# Tuning an antibody Fv against an ankyrin repeat protein

This site poses a mixed chemical problem: acidic and basic side chains sit among small hydrophobic patches and exposed backbone groups on a largely helical surface. Any polar group an antibody buries here gives up water and needs a partner in return.

The target is an ankyrin repeat protein from Vitrella brassicaformis, possibly one domain of it: MADEYEVVEALFKAAEKGECASVTQMIKTHGVAILDKRNDSGNTPFLAALDEVGAMQVMYDAYGPSILKQTDKLGRTAMHEAALLGKLAAVNQLLEWDPKLIDARDITDTAKRRTLTHRPLRAA

The starting Fv is: VH: QVQLQESGPGLVKPSETLSLTCAVSGHSIDNRYHWGWIRQPPGRGLEWIGSIIATGISFTNPSLKSRATISVDTSKNQFSLKLNSVTAADTAVYYCARLIGNTNPIDYWGQGTLVTVSS VL: DIQLTQSPSFLSASVGDRVTIICRASQGIDDYLAWYQQKPGKAPKLLIYAADKLESGVPSRFSGSGSGTEFTLTISSLQPEDFATYYCQQGWTSLWTFGQGTKVEIK

The predicted pose of the binder on its target:
């Protein structure tokens, strides 16, 4: 059997590359709790998948909306990171799931707030 | 318009398996929604049994996890519940349901089907 | 597991009364809380989603408030058709739970 390190590493690779069928199968095999695992950078699979909204959707569907509150080791959520890094598709998808994320202030990072407020909110 | 309809035997003997199917019309079973089973014993409150998404990932109330199996057949646009080893305590109205969107409410309920567990 | 506790479990009220029902969650669920109305022999009906959003077709006398761990359903002026049982439900995680219910009866 693959050890835990190999399984977790494969999950992060699949999430980062948008391999939705692989992510789905790993959740089925190992349970939704595998989405709480962290890579060496301190990211969860959801936080690592900001380039791949399809993979984000798979994980959101299985985990539920509480996945939106997962944070990296600096306390930044997926919305904070997506906005900071200019991941437009991820920002739009996150706002479709929870429009309140445009106004979220879970820390006092003004740069993140300015980035969010400069982006137009897409109509649903 | 989305409609959900439960079907299955209304009477099940103790120790046997309760088996129900929910037929979905007006919408294809897809990954954006959870498809759930909720029950209500006569005169009692609602109890979530479990749910499933189109890929087959399922979630079950921990109190029922050893006995309950939820499955989906996307080709038939149906999802199902099997509850093993039933007792009189499993007598209830069983509802199937769809949960939607970014707020996760139940927006469509079946009409409910009474299942009585009796010898 | 996220447990939801409603209070009161039972209340007796008159037409025209203002009715308030509280739902408390065992941990924070942001605003991922819904309210349902159920009449005898019928499936539950969605009233409120996202803690405070009124479902289409629901009368404006119903309102919801709260976030985090404490939520309130209010009926501003109770009508004869509002005598029913009310349930809260959380959708924060994939292990959904319901409150135990609040039965509203005619005084």

HC and LC mark the antibody's heavy and light chains, each numbered sequentially. The parent sequence is the best design so far. All structures and outcomes here are model predictions, and experiments might disagree.

## Step 1: LC D30Q

LC Asp30, in CDR-L1, forms a salt bridge with target Lys100 but also sits near the like-charged target Asp98. D30Q is predicted to weaken binding. The variant has no reliable pose, so its contacts are unknown. Removing the charge probably costs more in attraction than it saves in repulsion.

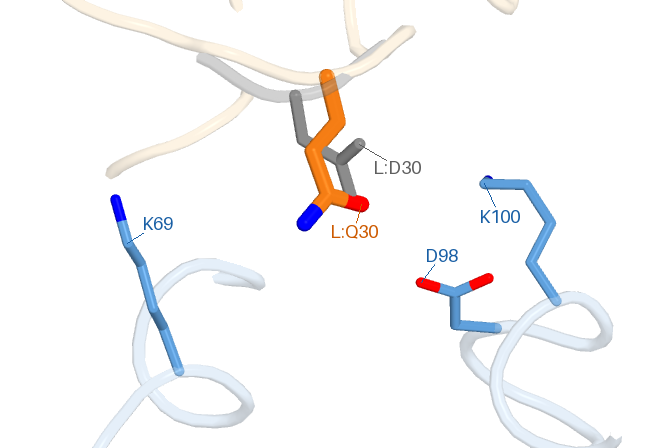
LC D30Q near target Lys69, Asp98 and Lys100, with the old side chain gray, the new one orange and target residues blue. Only one of the repeated predictions is pictured each time, with dashes for its possible hydrogen bonds; only those that persist from model to model count as bonds in the text.

## Step 2: LC Y32F and G91M

LC Tyr32 rests on target Pro65 and hydrogen-bonds to target Asp98, while LC Gly91, in CDR-L3, only grazes that proline. For this pair, predicted binding is lower, and no dependable pose emerges. Phenylalanine lacks the bonding hydroxyl and methionine may crowd the interface, so either could be responsible.

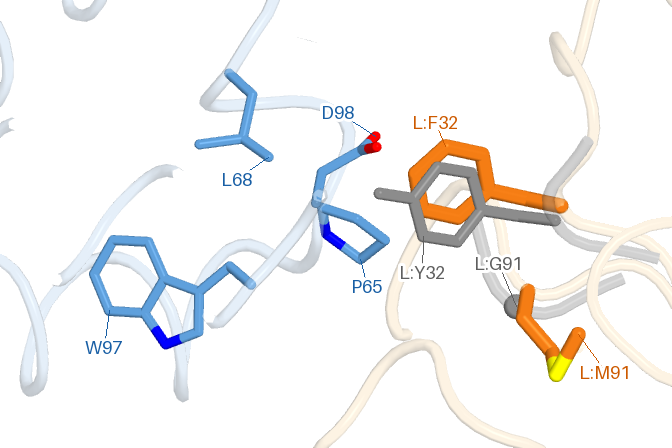
LC Y32F and G91M overlaid on the parent pose, near target Pro65, Leu68, Trp97 and Asp98.

## Step 3: LC D31Q

LC Asp31 makes a second salt bridge to target Lys100. The D31Q variant's modelled engagement with the target fades, and its placement is uncertain. Together with step 1, this suggests that the lysine is best served by both carboxylates.

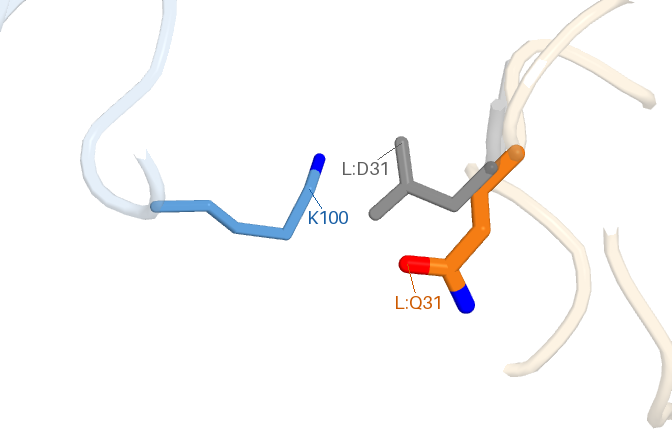
LC D31Q beside target Lys100.

## Step 4: HC T103Y

HC Thr103, in CDR-H3, has no consistent contact with the target. With T103Y installed, the Fv is predicted to be a far superior binder, and it becomes the parent sequence. Tyr103 hydrogen-bonds to target Asp98, and HC His34 gains packing against target Asp61. The longer side chain plausibly spans a gap that threonine cannot.

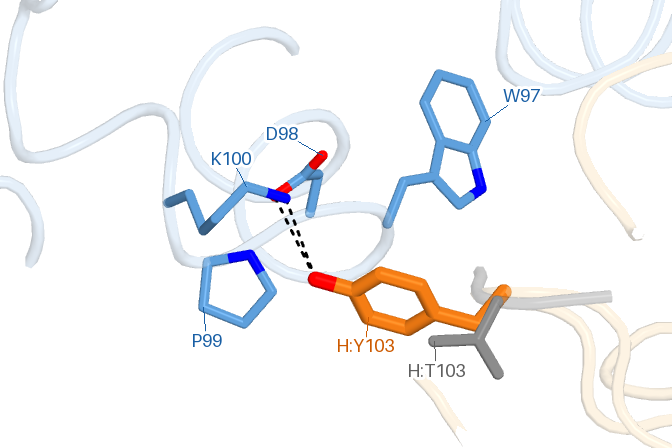
HC T103Y with target Trp97, Asp98, Pro99 and Lys100.

## Step 5: HC N104G and LC K53R

HC Asn104 brushes target Pro65, and LC Lys53, in CDR-L2, makes no lasting contact. Predicted binding with this pair worsens sharply. Neither new residue holds onto the target. LC Trp92 gains a backbone hydrogen bond to target Ser66, but HC Tyr103 loses its bond to target Asp98, and HC His34 and Asn102 lose packing on target Asp61 and Trp97, respectively. Glycine may loosen CDR-H3, though its effect is not isolated.

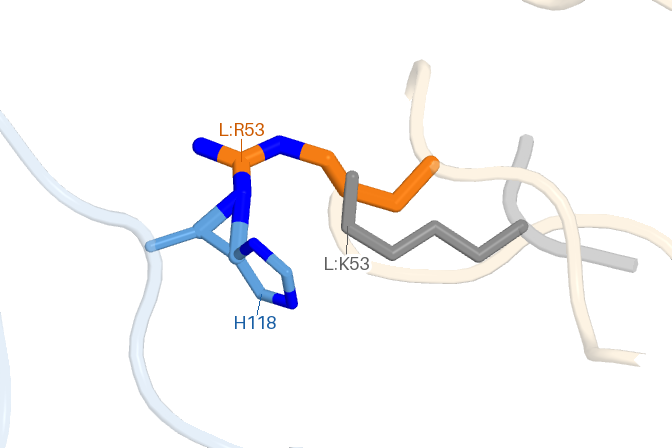
LC K53R with target His118.

## Step 6: LC D30W

LC Asp30 still lies between its target partner Lys100 and the repelling Asp98. D30W is computed to be strongly unfavorable for binding. Tryptophan lies against target Lys69, but the salt bridge is gone. As with glutamine, the missing charge is the likely cost, and the new packing does not repay it.

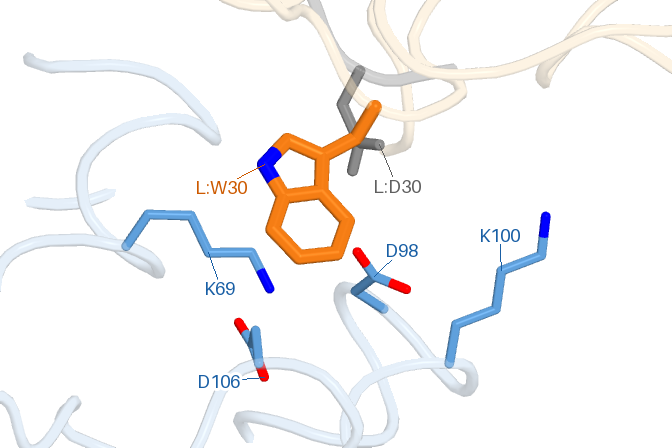
LC D30W among target Lys69, Asp98, Lys100 and Asp106.

## Step 7: HC G101E and LC Y32K

HC Gly101 lightly contacts target Tyr60, while LC Tyr32 engages target Pro65 and Asp98. These substitutions are predicted to weaken binding greatly, and they leave no trustworthy pose. Lysine could in principle pair with the aspartate, but it gives up the ring over the proline. Glutamate may also fit poorly where glycine sat, and the two effects cannot be separated.

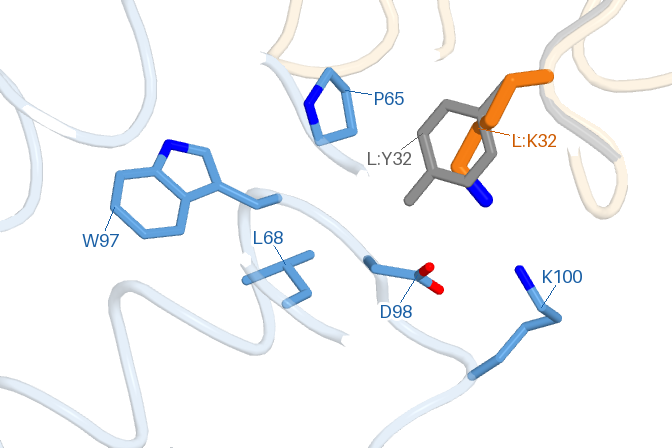
LC Y32K overlaid on the parent pose, near target Pro65, Leu68, Trp97, Asp98 and Lys100.

## Step 8: HC F59Q and LC T93P

HC Phe59, in CDR-H2, packs against target Ala62, and LC Thr93 skims target Tyr63, Gly64 and Ser66. For this pair, predicted binding is lower. The pose moves, with Gln59 meeting target Val32 and Pro93 just reaching target Ser66. HC Asn31, Ile53 and Tyr103 gain packing, but HC His34 loses some and LC Asp30 loses its salt bridge. Proline may distort CDR-L3, so this does not rule out glutamine at HC 59.

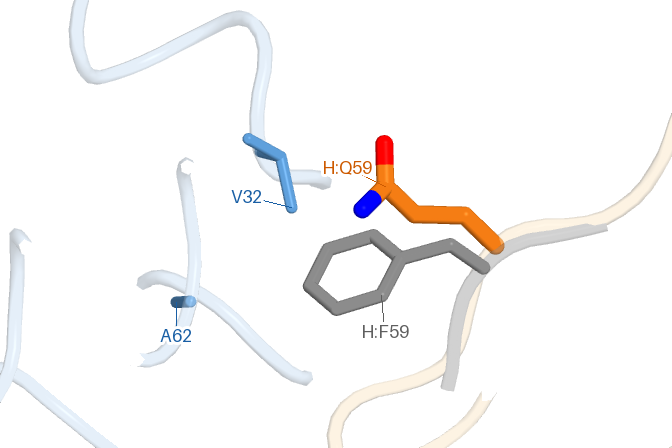
HC F59Q near target Val32 and Ala62, with the old binder overlaid on the new pose.

## Step 9: HC F59N and I100D

HC Phe59 again starts against target Ala62, and HC Ile100, in CDR-H3, has no regular target contact. This variant's modelled engagement intensifies, making it the parent sequence. Asn59 packs against target Val32, Asp100 stays off the target, and HC Tyr103 loses its bond to target Asp98. These contacts do not explain the gain, and neither substitution can claim it alone.

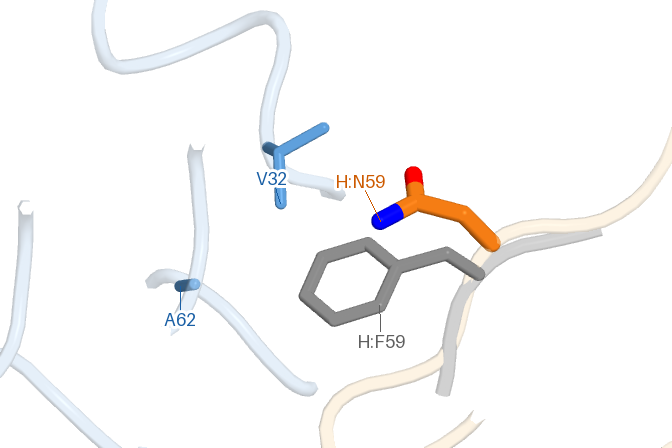
HC F59N near target Val32 and Ala62, with the old binder overlaid on the new pose.

## Step 10: HC N104Q and LC S94T

HC Asn104 grazes target Pro65, and LC Ser94 now sits lightly against target Val32, Ala62 and Tyr63. With both substitutions installed, the Fv is expected to be an inferior binder. Yet Gln104 packs onto the proline and Thr94 hydrogen-bonds to the target Ala62 backbone. The added bulk may introduce strain, but the contacts offer no clear cause.

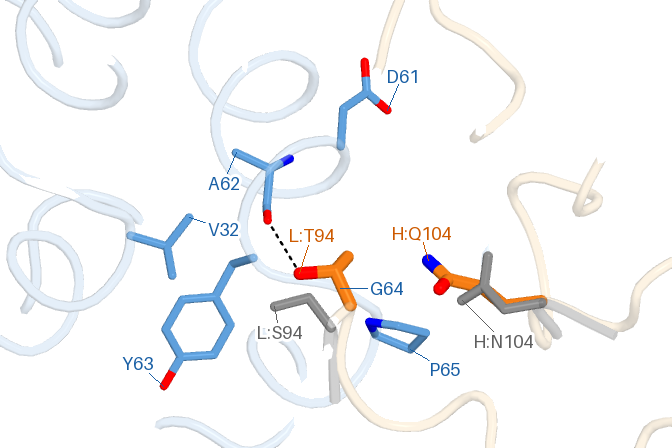
LC S94T and HC N104Q with target Val32 and the stretch from Asp61 to Pro65.

## Step 11: HC I53L and N59Q

In CDR-H2, HC Ile53 rests on target Asp61 and HC Asn59 on target Val32. Predicted binding with this pair improves, and both substitutions enter the parent sequence. Each keeps its contact and adds target Ala62, Leu53 by packing and Gln59 by a hydrogen bond to its backbone. Leucine's different branching and glutamine's extra methylene may both help with reach.

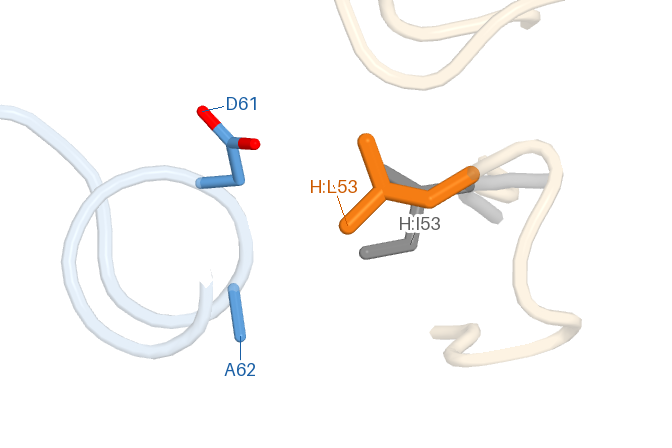
HC I53L against target Asp61 and Ala62.

## Step 12: HC Q59D

HC Gln59 contacts target Val32 and bonds to the target Ala62 backbone. Q59D is predicted to be strongly unfavorable for binding. The pose changes, leaving Asp59 only skimming target Gly31, Val32 and Ala33. The backbones of HC Thr55 and Asn102 also lose their hydrogen bonds to target Lys28 and Tyr60, respectively. The similarly sized asparagine is accommodated here, so charge is the likely problem: a carboxylate suits a hydrophobic patch poorly and cannot donate to a backbone carbonyl.

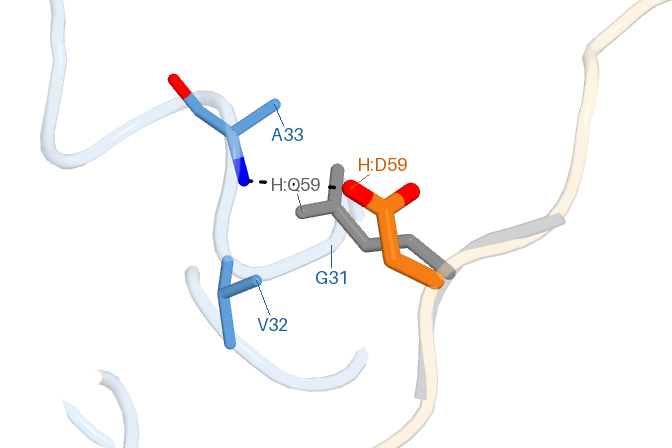
HC Q59D near target Gly31, Val32 and Ala33, with the old binder overlaid on the new pose.

## Step 13: HC T55R

HC Thr55 packs against target Thr24, and its backbone hydrogen-bonds to target Lys28. T55R leaves predicted binding about unchanged, so the parent sequence stays. Arginine keeps the Thr24 contact, reaches target Val58 and forms a salt bridge with target Asp61, but the Lys28 bond disappears. The gains and the loss may roughly cancel.

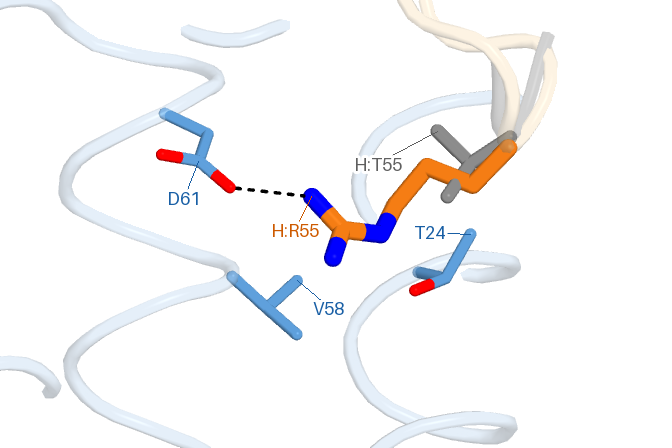
HC T55R with target Thr24, Val58 and Asp61.

## Step 14: LC D30Y and W92H

LC Asp30 pairs with target Lys100. LC Trp92 covers target Pro65, Ser66 and Lys69 and shares a backbone hydrogen bond with that serine. For this pair, predicted binding is far lower. Tyr30 trades the salt bridge for packing on target Lys69, and His92 retains only target Ser66. HC Asn102 also loses its contacts with target Trp97 and the Glu96 backbone. The lost charge and the smaller ring could both contribute.

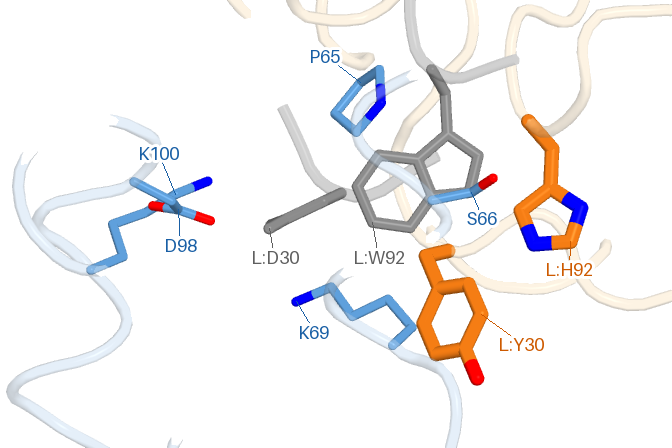
LC W92H and D30Y near target Pro65, Ser66, Lys69, Asp98 and Lys100.

## What the predictions favor

The best design comes from step 11 and carries HC I53L, F59Q, I100D and T103Y. It has a confidently modelled interface and far better predicted binding than the start.

Its sequence is: VH: QVQLQESGPGLVKPSETLSLTCAVSGHSIDNRYHWGWIRQPPGRGLEWIGSILATGISQTNPSLKSRATISVDTSKNQFSLKLNSVTAADTAVYYCARLDGNYNPIDYWGQGTLVTVSS VL: DIQLTQSPSFLSASVGDRVTIICRASQGIDDYLAWYQQKPGKAPKLLIYAADKLESGVPSRFSGSGSGTEFTLTISSLQPEDFATYYCQQGWTSLWTFGQGTKVEIK

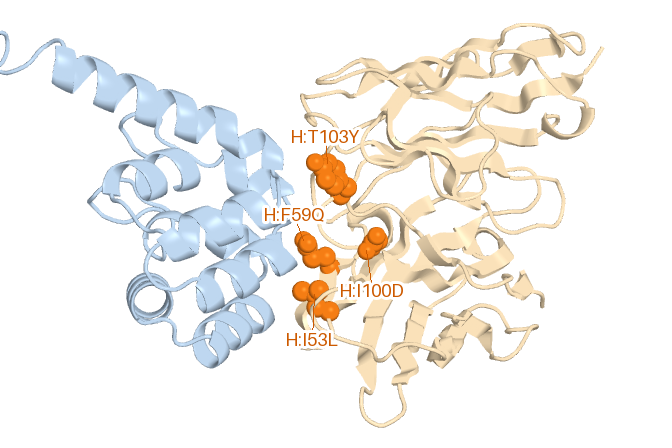
The final complex, with the target pale blue, the binder pale orange and the side chains that differ from the start as orange spheres.

On the light chain, the predictions favor acidic residues at LC 30 and 31 facing target Lys100. They also favor keeping tyrosine at LC 32, for target Pro65 and Asp98, and tryptophan at LC 92, across target Pro65 to Lys69, though neither is varied alone.

On the heavy chain, they favor aliphatic packing from HC Leu53 and Ile57 around target Ala62, with a neutral amide at HC 59 reaching its backbone. HC His34 bonds to the target Asp61 backbone, HC Asn102 engages target Tyr60, Glu96 and Trp97, and HC 55 accepts threonine or arginine. Tyrosine at HC 103 gives the largest isolated gain, although its bond to target Asp98 does not persist.

The changes to avoid are neutralizing either LC aspartate, putting aspartate at HC 59 and, more tentatively, disturbing the small CDR-H3 residues HC Gly101 and Asn104. Extra contacts alone do not guarantee better predicted binding.